The target is a bacterial DUF3253 domain-containing protein. Its binding site spans helices, strands and loops, and combines several positively charged side chains with a small nonpolar patch.

Target sequence: MTALKPTDAQLRDALLAKAAARRPGTTFCPSEVARDLAADWRPLMEPLRHAARELARDGRLRVTQKGGPLDAEVPWQGPIRLSLA

The starting design, a helical minibinder of 65 residues: NFSAKEYEKMADALDDLMFKAFDILDKQNLSGKKKKRIEKEIKSIYNFYMKRLRKKYEAALEAEQ

Backbone model:
């Protein structure tokens, strides 16, 4: 039985697990988590970006783009990279 | 020297290329089966290069110890 979508909490937990598994100093794209969670992964991208923003606000994740930090309080345009804060 | 900035710039470029490839694919009039097959190839190419980039940077980090 696999008809249920991941909850926001499950998405947050998956992001934190991926971040914790990465060597410090390396990063990942939310799409890597989406692909871990579902074969039809693209609909998970906006929920995962939302979860990443929540975690960044809480100081749990660091968000970067092109090597520069992104503020959790501003809109993000284009791909982002995540790491443990 | 393979810096954190260089790693991030190259990783962002790979992310951008993957999403652009999906955007191009979405605009094609392809069968669902053929589209799904091409999506799998895009993911495979991304995973291949991202893994190598990450490993190269991880090795650079270890060499600094």
């Amino acid at each position: 039985m696999t008809a249920l979508k991941p909850t926001d909490a499950q998405l947050r937990d998956a992001l934190l697990a991926k971040a914790a598994a990465r060597r410090p100093g390396t990063t990942f794209c939310p799409s890597e988590v989406a692909r871990d969670l579902a074969a039809d992964w693209r609909p998970l991208m906006e929920p995962l970006r939302h979860a990443a923003r929540e975690l960044a606000r809480d100081g749990r994740l660091r968000v970067t783009q092109k090597g520069g930090p992104l503020d959790a309080e501003v809109p993000w345009q284009g791909p982002i990279r995540l790491s443990l804060a | 020297n393979f810096s954190a900035k260089e790693y991030e710039k190259m990783a962002d470029a790979l992310d951008d290329l993957m999403f652009k490839a999906f955007d191009i694919l979405d605009k094609q009039n392809l069968s669902g089966k053929k589209k799904k097959r091409i999506e799998k190839e895009i993911k495979s190419i991304y995973n291949f290069y991202m893994k190598r980039l990450r490993k190269k940077y991880e090795a650079a980090l270890e060499a600094e110890q």

All structures and outcomes here were computed, and none was confirmed by experiment.

In the starting model, the binder's first helix laid Phe19 against target Cys29, Met45 and Pro79, and Phe22 against target Trp41 and Arg42. Its Asp15 and Asp26 formed salt bridges with target Arg81 and Arg42, respectively. The second helix ran past target Arg35 toward the target loop spanning Arg22 to Thr27. Each variant was made from the best design so far and compared with it.

When Asp23Ser and Met50Arg were introduced, the predicted complex was far weaker. Binder Asp23 had made no steady contact, whereas Met50 had rested against target Arg81. The variant could not be placed reliably on the target, so its contacts are unknown. Repulsion between two arginines is a plausible cause, although neither mutation was tested alone.

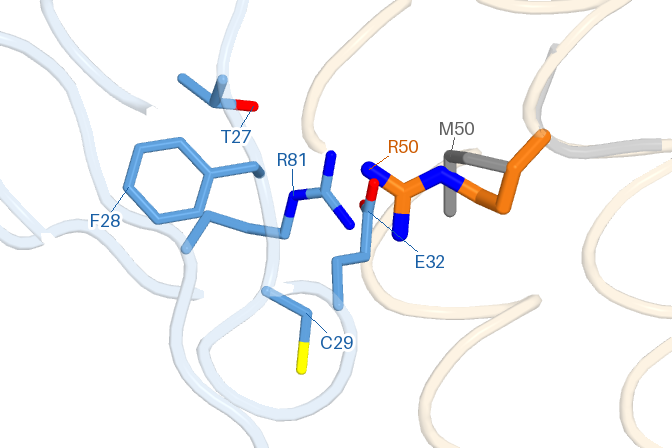
Met50Arg overlaid on the earlier design's pose near target Glu32 and Arg81, with the old side chain gray, the new one orange and target residues blue. These views use one predicted model apiece and draw its polar contacts as dashes; the text goes by what most predictions agree on, which may be fewer bonds.

With Met18Arg in place, the binder was predicted to fall far short of the starting design. Binder Met18 had only grazed target Ser31, Arg35 and Trp41, and again no dependable pose emerged. A lightly contacting position can still be restrictive: here, a long, positively charged side chain probably came too near target Arg35.

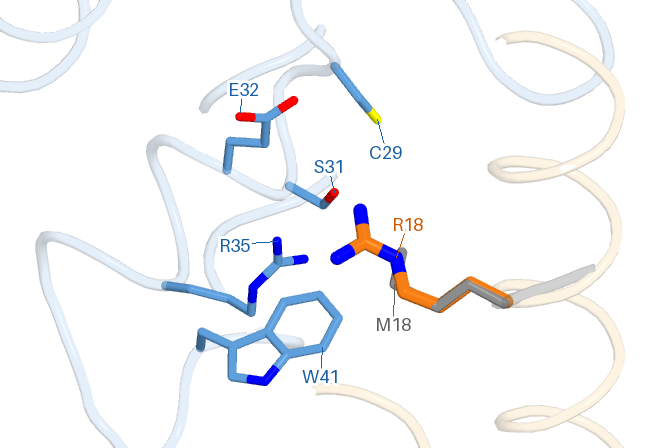
Met18Arg overlaid on the earlier design's pose, beside target Ser31, Arg35 and Trp41.

Lys43Val and Asn47Asp, applied together, yielded a far tighter predicted binder, and both were carried forward. Binder Lys43 had lain against target Arg35 and Trp41, and valine kept the Arg35 contact without the positive charge. At binder position 47, a hydrogen bond to the same arginine became a salt bridge. Removing a like charge and adding an opposite one should both suit this spot, but their contributions cannot be separated.

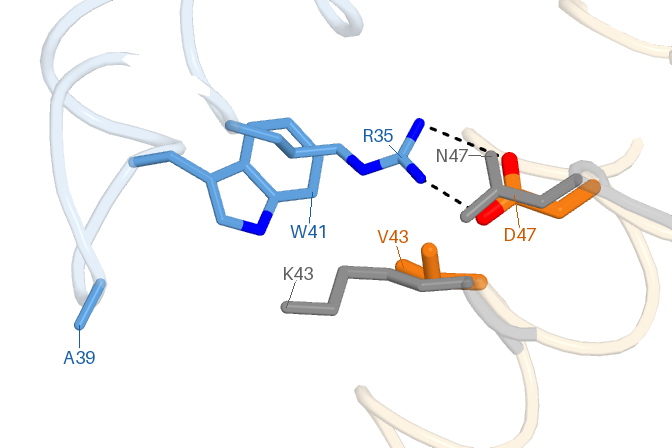
Lys43Val and Asn47Asp with target Arg35, Ala39 and Trp41.

The Asp12Val and Glu58Gln mutations seemed to hurt predicted binding badly. Binder Asp12 had touched target Gln65 and Lys66 and hydrogen-bonded to the Lys66 backbone. Valine, whose side chain cannot make that bond, lay against target Arg81 instead, and binder Glu8 lost its hydrogen bond to target Thr64. Binder Gln58 kept contact with target Arg23 but not Thr26. The lost backbone bond is a likely contributor.

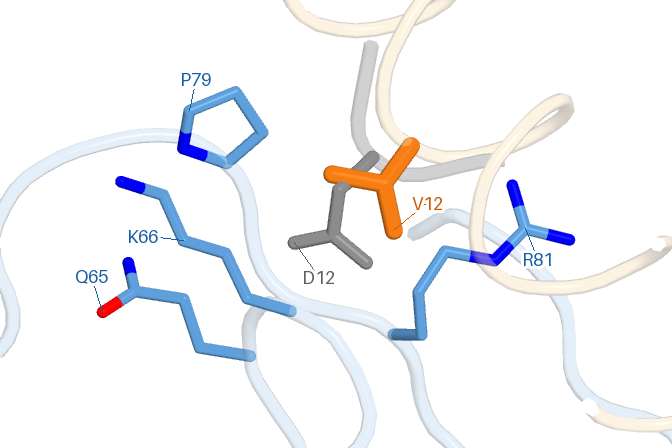
Asp12Val with target Gln65, Lys66 and Arg81.

When Glu58Leu was introduced alone, the modelled complex was about as tight as before, and glutamate was retained. Like glutamine, leucine touched target Arg23 and gave up Thr26. Neither that contact nor the negative charge appeared essential, which points toward Asp12Val as the main problem in the previous pair.

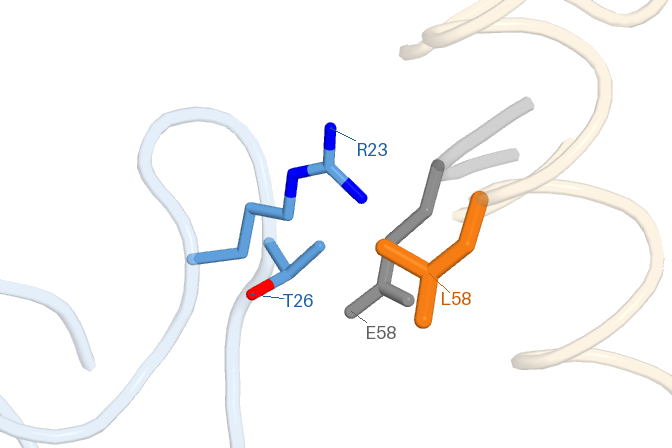
Glu58Leu beside target Arg23 and Thr26.

With Asp12Glu in place, the binder roughly matched the best design so far in predicted affinity, so aspartate stayed. Glutamate no longer nestled against target Lys66, but it still touched Gln65 and bonded to the Lys66 backbone. The extra length was apparently acceptable as long as the hydrogen-bond acceptor remained.

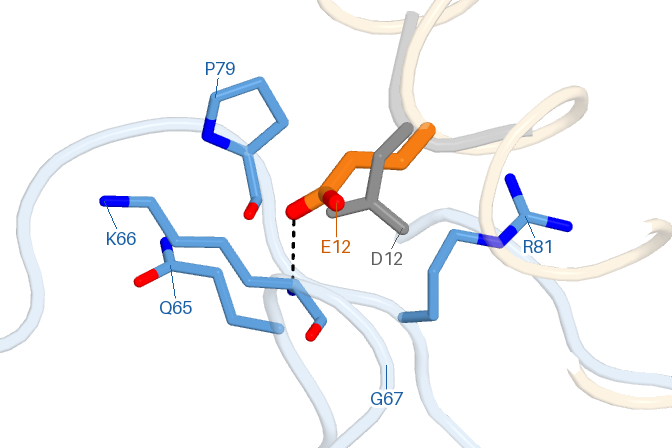
Asp12Glu near target Gln65, Lys66 and Gly67.

Glu8Leu and Val43Trp, applied to this binder, yielded a looser predicted complex. Binder Leu8 remained against target Thr27 and Gly67 and reached Arg81, but gave up glutamate's hydrogen bonds to target Thr27 and Thr64. Binder Trp43 touched target Trp41 as well as Arg35. The added packing may have failed to repay the lost polar bonds, or the bulky tryptophan may have carried its own cost.

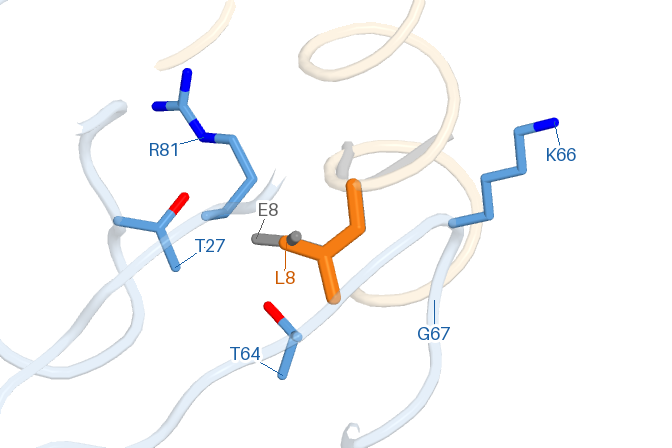
Glu8Leu among target Thr27, Thr64, Gly67 and Arg81.

The Glu62Gln mutation seemed to do nothing appreciable to computed binding and was set aside. A salt bridge with target Arg23 became a hydrogen bond to the same residue. Near the binder's end, where water probably screens charges, a neutral polar partner may serve equally well.

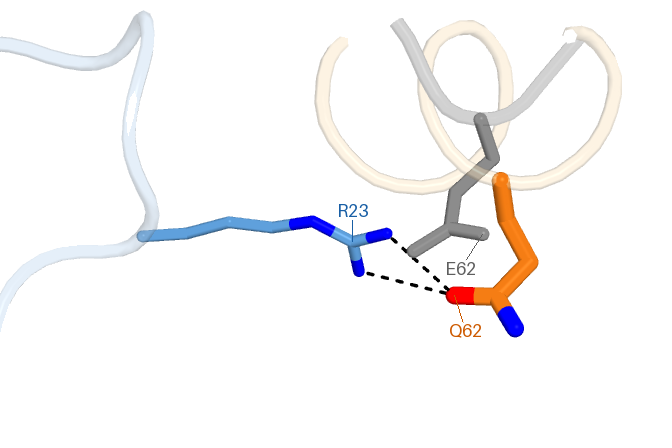
Glu62Gln beside target Arg23.

When Asp26Leu and Leu61Phe were introduced, the predicted complex was weaker. Binder position 26 lost its salt bridge with target Arg42, and leucine found no lasting partner. At binder position 61, phenylalanine exchanged contacts with target Arg23 and Gly25 for one with Pro24. Losing the charge pair is the simplest explanation, though the shift along the loop could also have mattered.

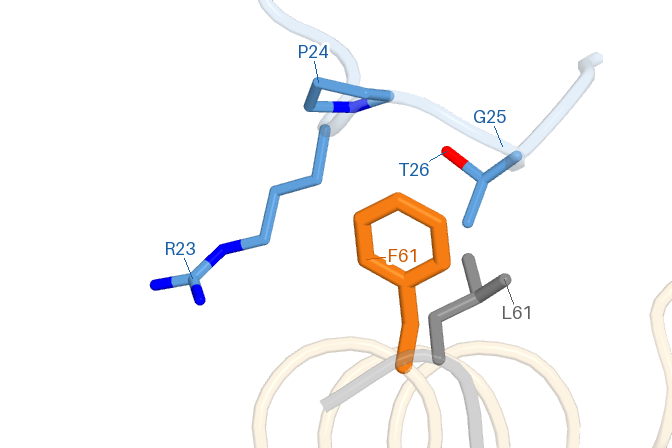
Leu61Phe with target Arg23, Pro24, Gly25 and Thr26.

With Phe22Leu in place, the binder was predicted to outperform the best design so far, and it took over that role. Leucine met target Trp41 and Arg42, just as phenylalanine had. Nearby, binder Lys36 gained a hydrogen bond to the backbone of target Ala39, and binder Glu39 traded a salt bridge with target Arg42 for a hydrogen bond to Trp41. The smaller side chain may have let this region settle more comfortably.

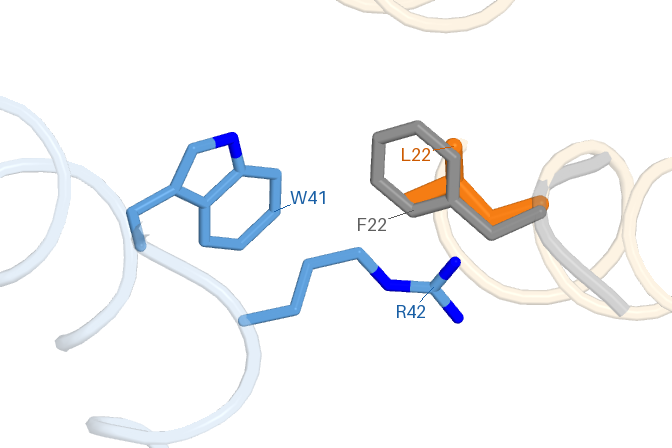
Phe22Leu against target Trp41 and Arg42.

Phe19Leu and Val43Ile, applied together, yielded a far looser binder in the prediction. Binder Phe19 had spanned target Cys29, Trp41, Met45 and Pro79, whereas leucine merely brushed Trp41. Binder Ile43 contacted target Trp41 instead of Arg35, and binder Lys36 lost its bond to the target backbone. Leaving the nonpolar patch uncovered probably explains much of the loss, although the pairing prevents a firm assignment.

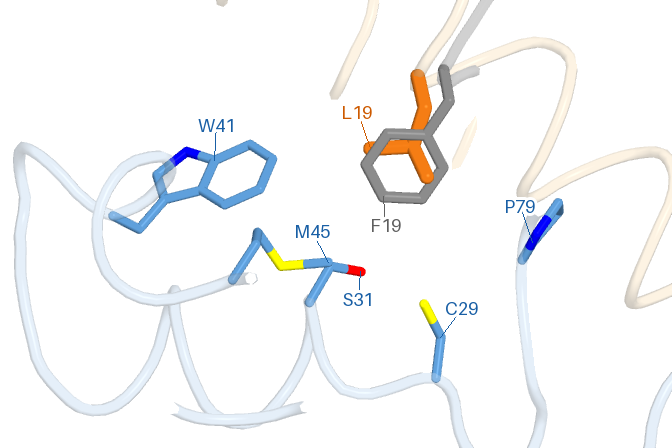
Phe19Leu among target Cys29, Trp41, Met45 and Pro79.

The Ala11Glu and Asp16Pro mutations seemed to hurt modelled binding. Binder Glu11 formed a salt bridge with target Arg81, where alanine had simply packed, and binder Pro16 leaned on target Pro79, which aspartate had scarcely reached. However, binder Tyr7 and Glu8 both lost hydrogen bonds to target Thr27. Glutamate may have crowded its neighbours, and proline, which lacks a backbone amide hydrogen, may have distorted the helix.

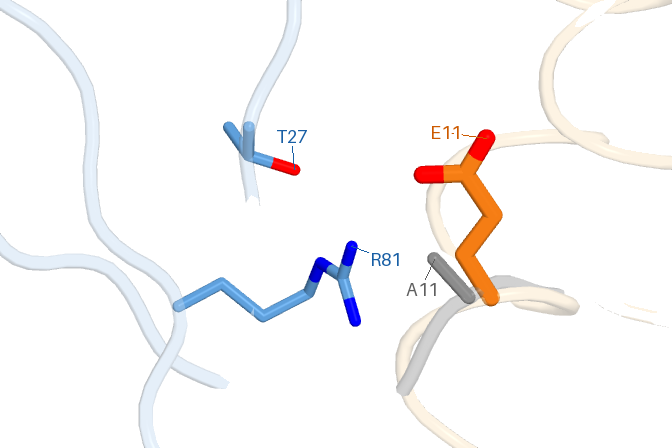
Ala11Glu with target Thr27 and Arg81.

When Lys36Arg was introduced, predicted binding was essentially no different, and lysine stayed. The hydrogen bond to the backbone of target Ala39 disappeared, and arginine made no stable contact in its place. That bond therefore appeared to contribute little.

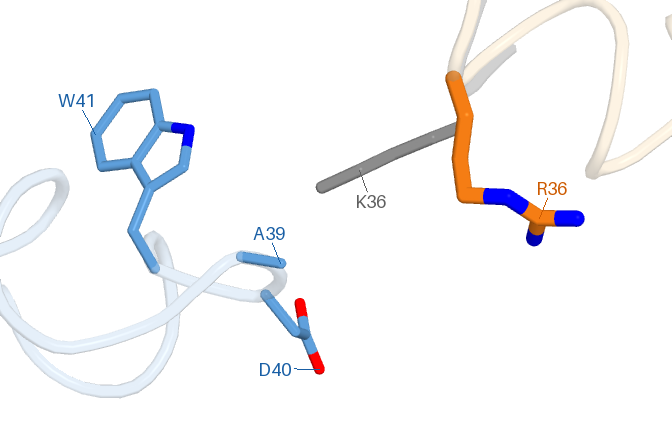
Lys36Arg near target Ala39, Asp40 and Trp41.

With Lys9Ile and Tyr57Met in place, the binder surpassed the best design so far in predicted affinity, and both were kept. Binder Lys9 had lacked a steady partner, but isoleucine packed against target Lys66, while binder Met57 preserved tyrosine's contact with target Thr26. Binder Glu8 gained a salt bridge with target Arg81 and binder Asp16 settled against target Pro79, although binder Tyr7 lost its hold on target Thr26 and Thr27. Replacing a positive charge with a nonpolar group near a target lysine makes chemical sense, but the gain belongs to the pair.

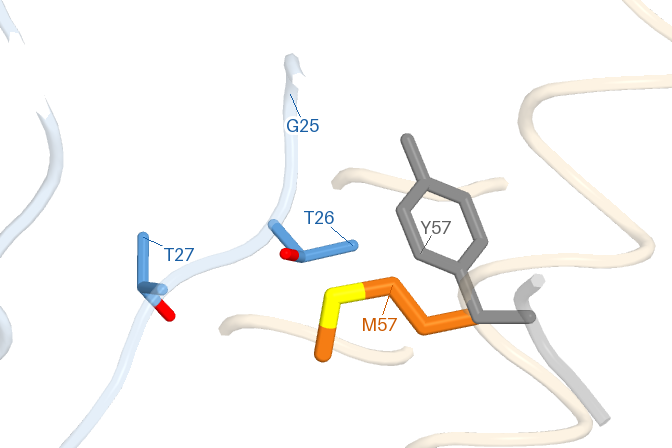
Tyr57Met beside target Gly25, Thr26 and Thr27.

Ala11Asp and Lys36Arg, applied to this new design, yielded a looser predicted binder. Binder Asp11 added a salt bridge to alanine's contact with target Arg81, but binder Glu8 lost its own bridge to that arginine and its hydrogen bond to target Thr27. Binder Arg36 again lacked the bond to target Ala39. Because Lys36Arg alone had been neutral earlier, the aspartate is the likelier cause, perhaps by competing with a neighbouring acid for the same partner.

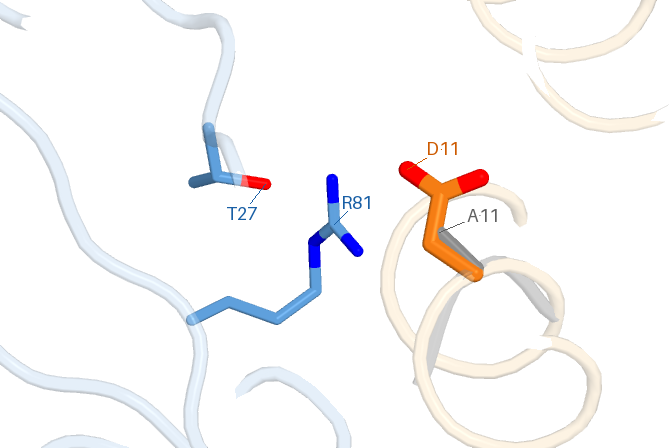
Ala11Asp with target Thr27 and Arg81.

The Glu62Asp mutation seemed to leave predicted binding unchanged and was not adopted. In this background, binder Glu62 only skimmed target Arg23, whereas aspartate formed a salt bridge with it. As the glutamine variant had suggested, a charge pair at this edge was apparently worth little.

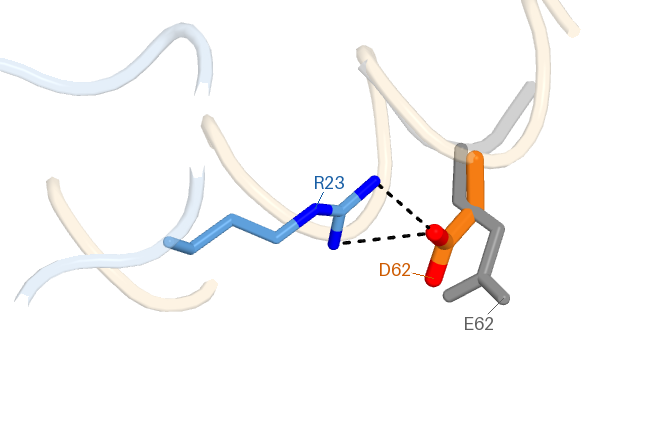
Glu62Asp beside target Arg23.

When Asp12Glu and Met57Lys were introduced, the computed complex was weaker. Binder Glu12 kept the bond to the backbone of target Lys66 while shifting its packing to Gln65. Binder Lys57 exchanged methionine's contact with target Thr26 for a hydrogen bond to the Gly25 backbone, and binder Phe19 lost touch with target Cys29. Since Asp12Glu had been tolerated in an earlier background, suspicion falls on the lysine, which brought positive charge to a loop already carrying arginines.

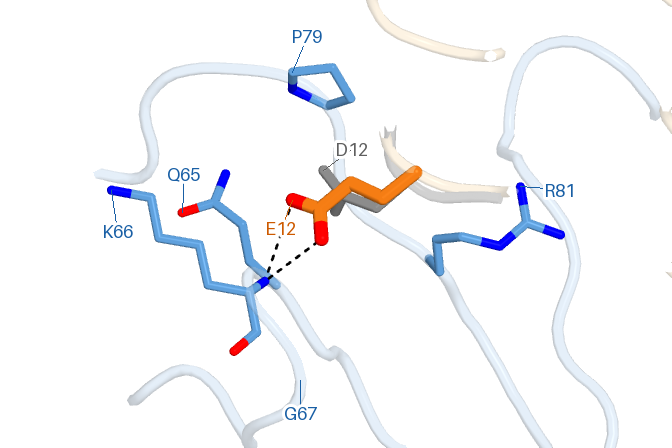
Asp12Glu with target Gln65, Lys66, Gly67 and Arg81.

The best design overall carried Lys9Ile, Phe22Leu, Lys43Val, Asn47Asp and Tyr57Met, and was predicted to bind far better than the start.

Its sequence: NFSAKEYEIMADALDDLMFKALDILDKQNLSGKKKKRIEKEIVSIYDFYMKRLRKKMEAALEAEQ

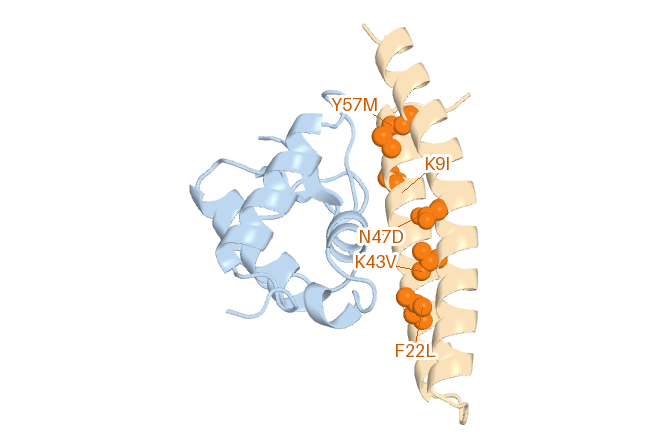
The whole final complex, with the target pale blue, the binder pale orange and the side chains that differ from the start as orange spheres.

Taken together, the predictions favored a binder with acidic side chains arranged around a nonpolar centre. Binder Glu8 and Asp15 paired with target Arg81, binder Asp26 with target Arg42, and binder Asp47 with target Arg35. Binder position 12 appeared to need an acceptor for the backbone of target Lys66, and either aspartate or glutamate served. At the centre, the favored binder had phenylalanine at 19 over target Cys29, Trp41 and Met45, and the smaller leucine at 22. Isoleucine at 9, valine at 43 and methionine at 57 added nonpolar contacts, though each arrived as half of a pair. Binder positions 36, 58 and 62 tolerated the single mutations tried.

The predictions disfavored arginine at binder position 18, and probably positive charge at 43, 50 and 57, all near target arginines. Paired mutations also argued against replacing the acids at 8, 12 and 26 with nonpolar residues, shrinking Phe19, or putting proline within the first helix. More negative charge was not always favored: binder position 11 was best left as alanine, since both variants with an acid there gained a salt bridge but lost neighbouring bonds and were predicted to bind less tightly.